# Fitting a Minibinder to Immunity Protein 51

How does a small helical protein grip a surface that is part oily and part polar? This site on Immunity protein 51, from Micromonospora, mixes hydrophobic side chains with hydroxyls, amides and acids across its strands and loops. A binder must cover the oily parts while offering partners to any polar groups it takes away from water.

Target sequence: MLDDPATFAPFVLLEYPHAPGTYCLILTNEQMEEVAERFEEAGAEGNGHDWEALAEAVVQTREPGLADDLSFTSESGTFAVNSTNLDALRRLASILHSAYHDEALLSALLRDAGPDTSVR

Starting 72-residue binder: MSKAEELKEILIREIEKGDISSIAQLLGEAIDDAELAEELMEFVREKKKKDPAYESLYAIIRYILKGIKESQ

A model of the two together, with the target as the first chain:
């Protein structure tokens, strides 16, 4: 039984009906538009590819052990990541959910993921 | 009433509440074949022309359909 829909809202956690034990975490275009301003401030559109890049950066810096369990299939209109490891998706979902609802955290994670343009 | 028609009625009623995550999880549990997914996707495609709230549902149904087709 999957988590209550509200747990990671607005991210959607699904189990594929024809592939039991395979799960997907999804964030869709309308929901990404609600926070696109933070991405735009960082020079990105805030689309599914940008959320994927953020998620990959977050995994590499905070949860590198999850990398082999995650398969990203995002498109411009949809952030999507698949896994047979539900706990891996829950861990990623928790971080992304927190960032979605905390503008300061999202901005900080985007700064850490973006190119360092500092001159000495 | 067919499953497709029941789901269409639910989508119309629930989309105005704005709880996309709950609707999407229901769709993930209910859409169990490609024909149903395709029918719902076409319904939502027409709806999203006038109401952008349906765009998220279109994307979710598309991903469900993709998973079903890959499992065949």
């Amino acid at each position: 039984m999957l988590d209550d829909p509200a747990t990671f809202a607005p991210f959607v956690l699904l189990e594929y009906p024809h592939a039991p034990g395979t799960y997907c975490l999804i964030l869709t275009n309308e929901q990404m538009e609600e926070v696109a301003e933070r991405f735009e401030e960082a020079g990105a559109e805030g689309n599914g590819h940008d959320w994927e890049a953020l998620a990959e950066a977050v995994v590499q810096t905070r949860e590198p052990g999850l990398a082999d369990d995650l398969s990203f299939t995002s498109e411009s209109g949809t952030f999507a990541v698949n896994s047979t490891n539900l706990d891996a998706l829950r861990r990623l979902a928790s971080i992304l959910h927190s960032a979605y609802h905390d503008e300061a955290l999202l901005s900080a994670l985007l700064r850490d993921a973006g190119p360092d343009t500092s001159v000495r | 009433m067919s499953k497709a028609e029941e789901l269409k009625e639910i989508l119309i009623r629930e989309i105005e509440k704005g709880d996309i995550s709950s609707i999407a999880q229901l769709l993930g549990e209910a859409i169990d074949d490609a024909e149903l997914a395709e029918e719902l996707m076409e319904f939502v495609r027409e709806k999203k022309k006038k109401d952008p709230a349906y765009e998220s549902l279109y994307a979710i149904i598309r991903y469900i359909l993709k998973g079903i087709k890959e499992s065949q």

All structures and binding outcomes here come from computation, and none has been measured. Each variant is built on and compared with the template, the best design so far. Substitutions always belong to the binder.

## 1. I68→Q and S71→Q

Problem: Do I68→Q and S71→Q give the target a stronger partner than the template?

Solution: No, a weaker one is predicted. In binder helix 4, I68 rests against target H18, which S71 only grazes. The variant has no reliable pose, so lost hydrophobic packing is only a possible cause.

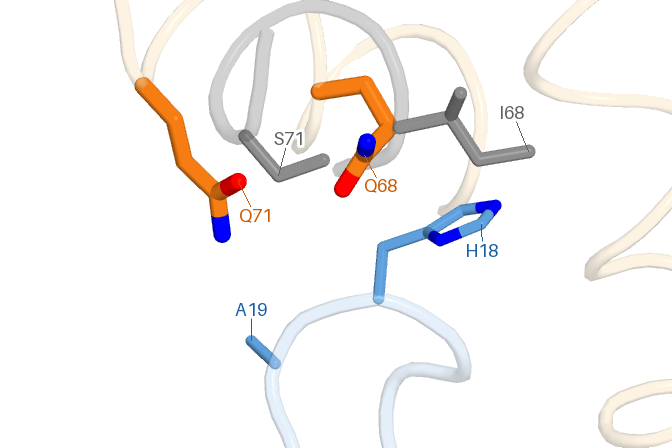
I68→Q and S71→Q near target H18 and A19, with old side chains gray, new ones orange and target residues blue. Throughout, dashed lines are the polar contacts of just the one model drawn; some don't hold up in repeat predictions, and the text doesn't count them.

## 2. D33→Q

Problem: Is D33→Q deleterious to binding?

Solution: No, it is predicted to be neutral, and the template stays. This binder loop position gives up a marginal touch on target H18. The pose shifts, trading contacts around target D3 and P5 for packing on T28, apparently evenly.

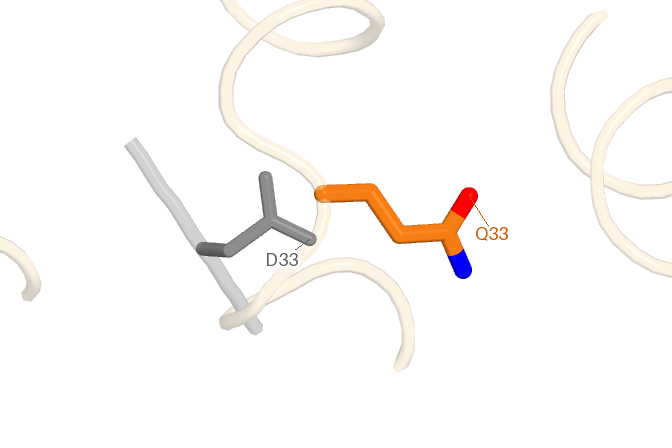
D33→Q, with the old binder laid onto the new pose and no target residue close enough to draw.

## 3. S22→L and D33→S

Problem: Is S22→L with D33→S a gain or a loss?

Solution: Seemingly a wash in the prediction, so neither is kept. Leucine in helix 2 leans on target P5 as serine does, while binder S33 finds no lasting partner.

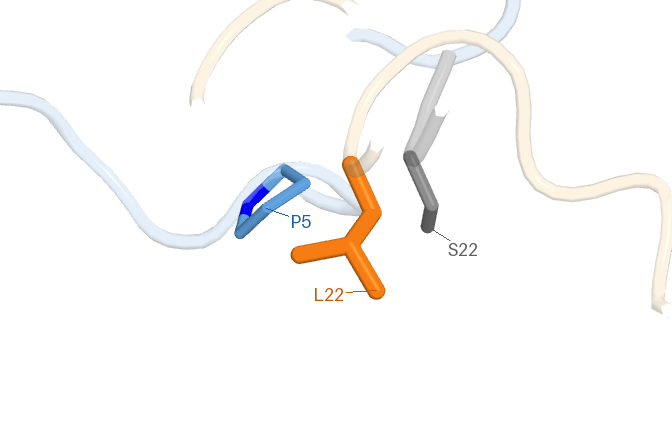
S22→L beside target P5.

## 4. E55→V and Y63→F

Problem: Do E55→V and Y63→F, both in helix 4, make a stronger partner?

Solution: No, the computed partner is weaker. Binder E55 has no steady contact, but Y63 lies against target T78 and A80 and hydrogen-bonds to the T73 backbone. Phenylalanine's lack of a hydroxyl may matter, though there is no dependable pose to check.

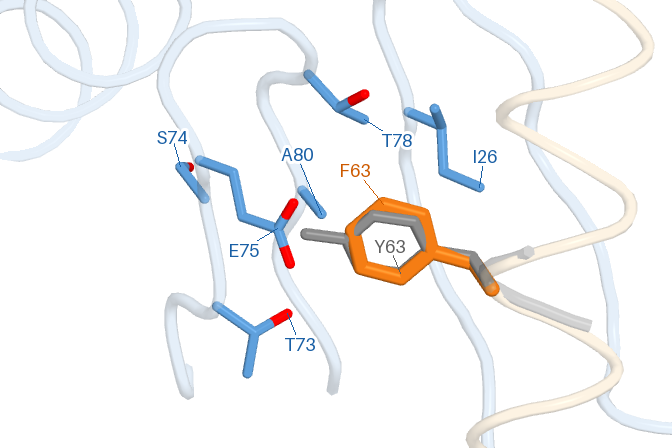
Y63→F among target I26, T73, S74, E75, T78 and A80.

## 5. A24→E and S56→A

Problem: Is A24→E with S56→A deleterious?

Solution: Yes, severely so in the model, which leaves the pose uncertain. In the template, A24 of helix 2 touches target V12, and S56 of helix 4 hydrogen-bonds to target T28. Either a charge beside valine or the missing hydroxyl could be responsible.

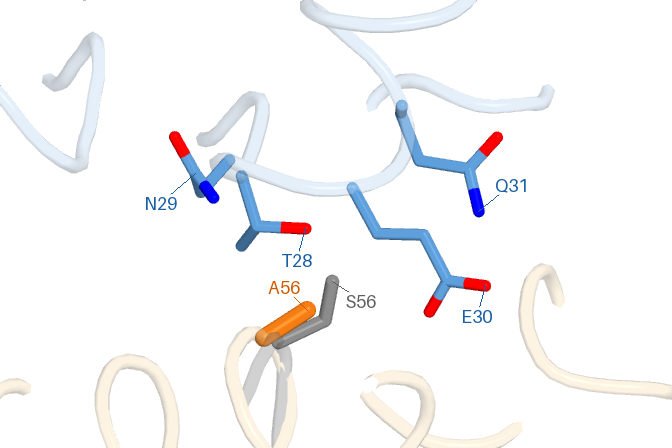
S56→A laid onto the earlier pose, near target T28, N29, E30 and Q31.

## 6. S56→L and R62→M

Problem: Would you call S56→L with R62→M a gain or a loss?

Solution: Seemingly a large loss of predicted binding, with no trustworthy placement. These nonpolar side chains can reproduce neither serine's hydrogen bond to target T28 nor arginine's salt bridge to target E75. We cannot separate their effects here.

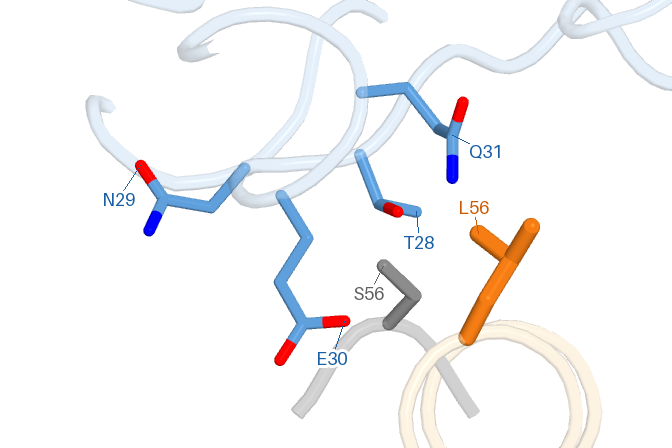
S56→L near target T28, N29, E30 and Q31.

## 7. S56→L and I60→Q

Problem: Does S56→L with I60→Q give the target a stronger partner?

Solution: No, a far weaker one is expected, and its pose is unresolved. Binder position 56 again loses its hydroxyl, while I60, which lightly touches target V12 and T28, turns polar. The recurring losses suggest that position 56 needs to hydrogen-bond.

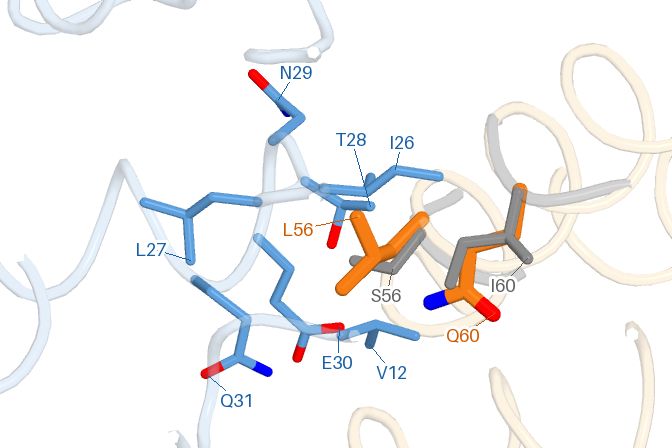
S56→L and I60→Q laid onto the earlier pose, near target residues including V12, I26, T28 and Q31.

## 8. S56→D and G67→M

Problem: Is S56→D with G67→M deleterious?

Solution: No; it is predicted to be highly advantageous, and it becomes the template. Aspartate keeps the hydrogen bond to target T28 and adds one to Q31. Further along helix 4, where glycine scarcely reaches target Y16, methionine packs against Y16 and T73.

The pose shifts: helix 2 loses contacts with target D3, P5 and V12, while binder A59 meets target T28 and binder E55 approaches the like-charged target E30. Both the carboxylate's bonding and methionine's reach plausibly help, but neither is tested alone.

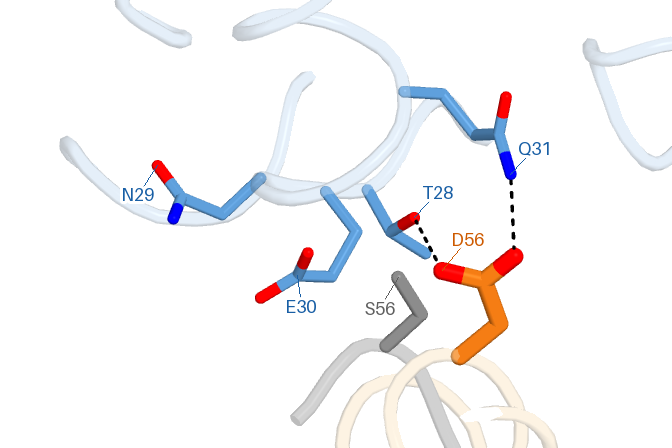
S56→D near target T28, N29, E30 and Q31.

## 9. I60→V

Problem: Is I60→V a gain or a loss, in your view?

Solution: Seemingly neither, as computed, so isoleucine stays. From helix 4 it covers target strand residues V12, I26 and T28. Valine, one carbon shorter, merely brushes T28. The contacts do not explain why this costs so little.

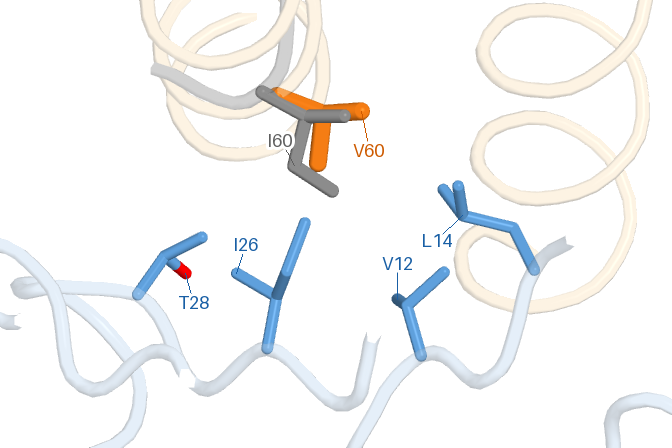
I60→V facing target V12, L14, I26 and T28.

## 10. G28→E and I68→T

Problem: Do G28→E and I68→T make a stronger partner than the template?

Solution: No, a weaker one is modelled. Glycine in helix 2 skims target P17, whereas glutamate holds no contact. Threonine stays against target H18 and adds a hydrogen bond, but binder Y63 trades target Y16 and I26 for E75 and the T73 backbone. That rearrangement may outweigh the new bond.

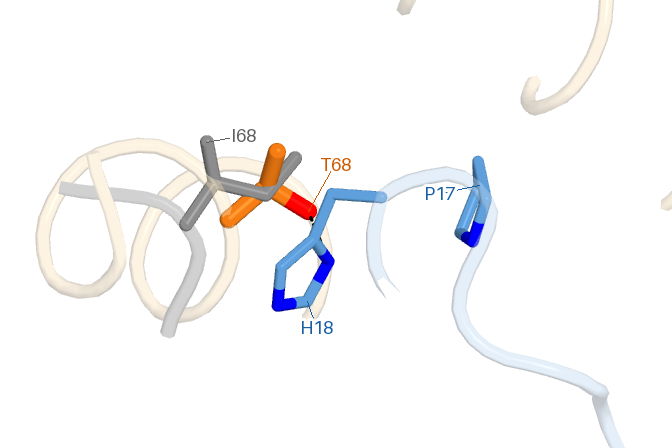
I68→T beside target P17 and H18.

## 11. I60→L and Y63→F

Problem: Is I60→L with Y63→F deleterious?

Solution: Yes, predicted binding falls sharply. Leucine, branched differently, loses isoleucine's packing and only grazes target L14 and I26. Phenylalanine still touches target C24, I26 and A80 but cannot hydrogen-bond to Y16 or T73. The pose moves, and binder I64 leaves target L14 and P17. Shape and polarity may both contribute.

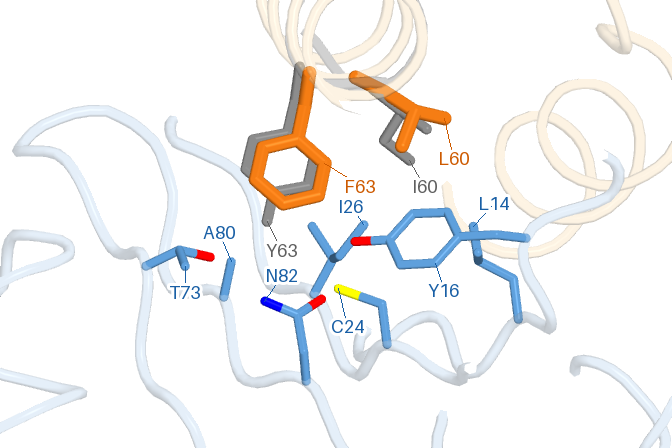
I60→L and Y63→F among target L14, Y16, C24, I26, T73, A80 and N82.

## 12. R62→Y

Problem: Would you expect a gain or a loss from R62→Y?

Solution: Seemingly a gain in predicted binding, and the template adopts it. The salt bridge from helix 4 to target E75 disappears, and tyrosine finds no steady partner. Elsewhere, binder I68 moves from target H18 to P17, binder A24 and S71 meet P17 and H18 respectively, and binder M67 leaves target T73. The benefit may be indirect; the contacts give no clear reason.

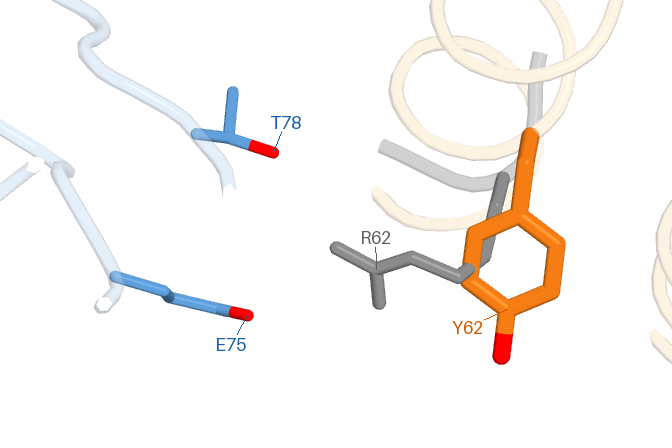
R62→Y near target E75 and T78.

## 13. M67→N

Problem: Does M67→N give the target a stronger partner?

Solution: No, a much weaker one is predicted. Asparagine still touches target Y16, but a short polar amide probably covers that ring less well than methionine does. Among other rearrangements, binder Y63 loses its hydrogen bond to Y16. As a lone substitution, this shows that position 67 matters in its own right.

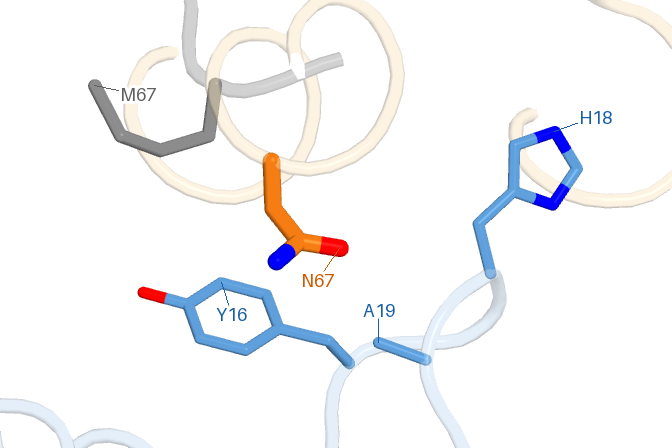
M67→N near target Y16, H18 and A19.

## 14. E55→K and Y63→H

Problem: Is E55→K with Y63→H deleterious?

Solution: No; the model finds it advantageous, and both substitutions enter the template. Lysine keeps the packing against target E30 while removing a pairing of negative charges. Histidine gives up tyrosine's contacts with target T73, T78 and A80, yet still hydrogen-bonds to Y16 and lies against Y16 and I26. Binder I31 and I68 also settle on target H18. Relief of repulsion is a plausible explanation, though we cannot divide the credit.

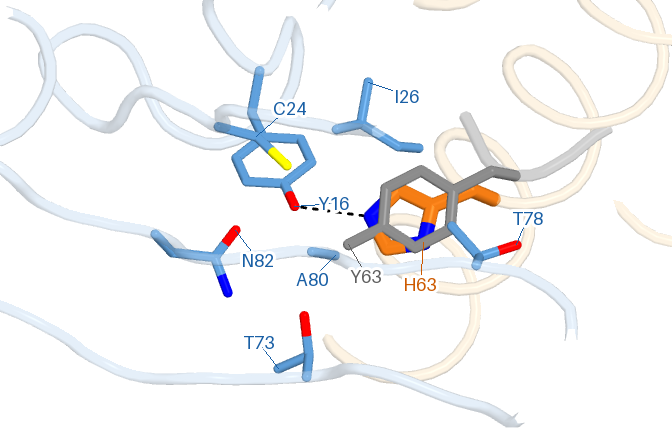
Y63→H among target Y16, C24, I26, T73, T78, A80 and N82.

## 15. Q25→R and E29→S

Problem: Is Q25→R with E29→S a gain or a loss?

Solution: Seemingly a wash by computation, leaving the template unchanged. Neither helix 2 position holds on to the target before or after, which may be why their charges make little difference.

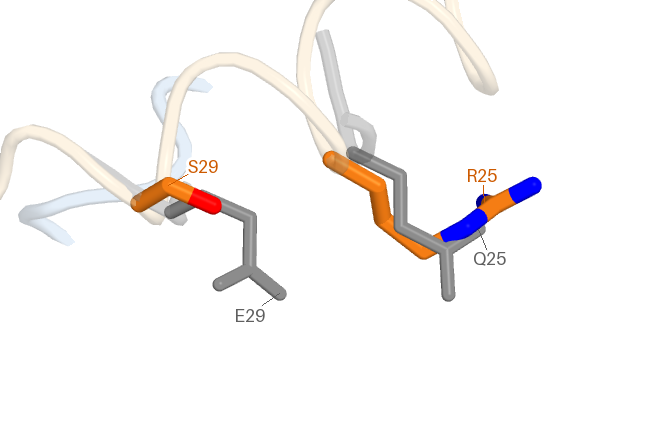
Q25→R and E29→S, with no target residue close enough to draw.

## 16. E5→D and S21→V

Problem: Do E5→D in helix 1 and S21→V in helix 2 make a stronger partner?

Solution: No, a weaker one is computed. Neither position engages the target steadily in either design. Binder I68 loses its packing on target P17, but the contacts offer no direct cause.

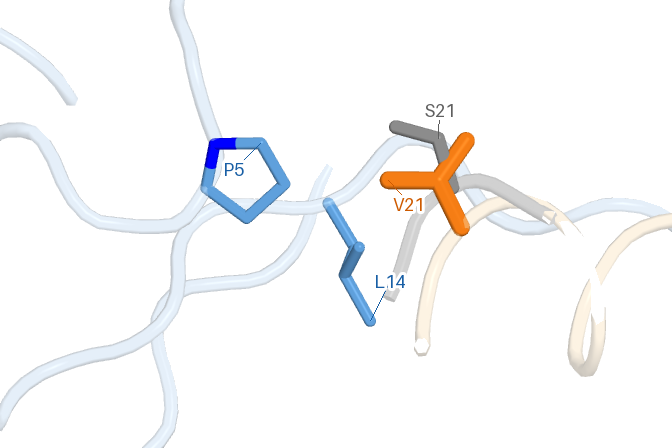
S21→V near target P5 and L14.

## 17. S21→V and A59→L

Problem: Is S21→V with A59→L deleterious?

Solution: Yes, according to the prediction. Valine again has no lasting contact. In helix 4, leucine extends alanine's packing on target T28 to N29, but binder I31 and I68 lose target H18 and P17 respectively. The added bulk might disturb the fit, or valine might be responsible.

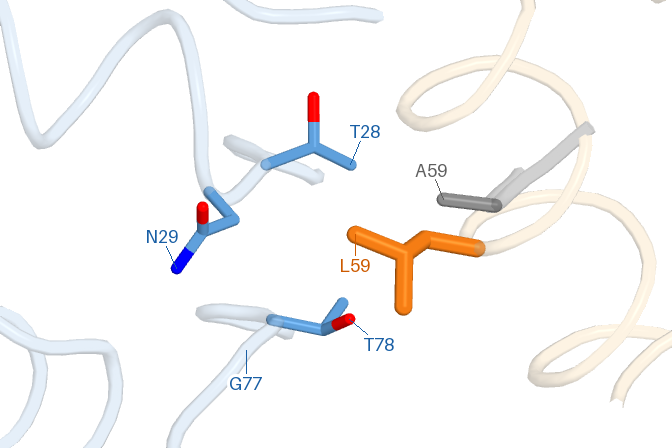
A59→L near target T28, N29, G77 and T78.

## 18. K55→P and D56→G

Problem: Would you call K55→P with D56→G a gain or a loss?

Solution: Seemingly a large loss in modelled binding. Proline still meets target E30, but glycine forfeits aspartate's hydrogen bonds to target T28 and Q31. The missing bonds are a likely cause, and both substitutions could also alter the backbone of helix 4.

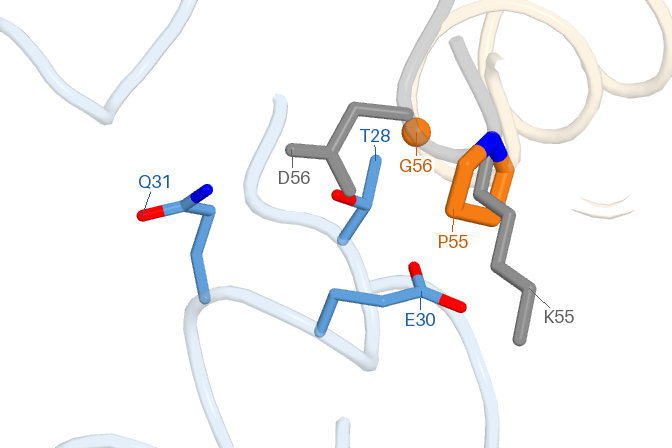
K55→P and D56→G near target T28, E30 and Q31.

## What the target wants

The best design overall is variant 14, predicted to bind far better than the start. It carries E55→K, S56→D, R62→Y, Y63→H and G67→M.

Final sequence: MSKAEELKEILIREIEKGDISSIAQLLGEAIDDAELAEELMEFVREKKKKDPAYKDLYAIIYHILKMIKESQ

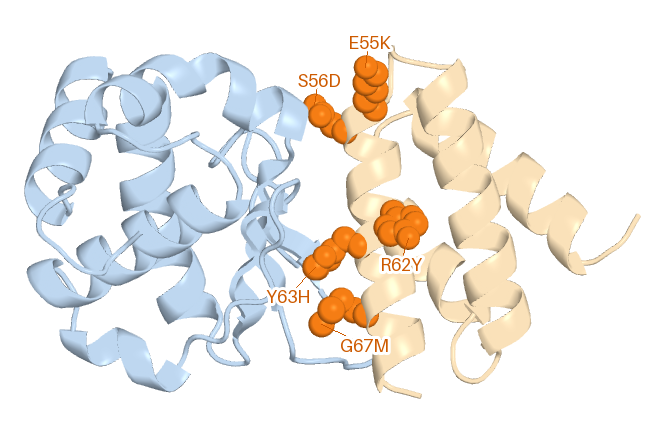
The final complex, with the target pale blue, the binder pale orange and side chains that differ from the start as orange spheres.

The predictions favor an interface carried by binder helix 4. Near one end, they prefer a hydrogen-bonding side chain at 56, with aspartate reaching target T28 and Q31, and lysine at 55 beside target E30. In the middle, binder A59, I60 and I64 lay nonpolar side chains over the target's strands, and position 63 suits a ring that can hydrogen-bond to target Y16. Tyrosine is preferred to arginine at 62, for unclear reasons. Further along, binder K66 pairs with target E75, methionine at 67 covers target Y16, and isoleucine at 68 rests on target P17 and H18.

The clearest substitution to avoid is asparagine at binder position 67. The predictions also disfavor alanine, leucine or glycine at 56, phenylalanine at 63, glutamine or threonine at 68, and valine at 21, although each of these appears only alongside another substitution.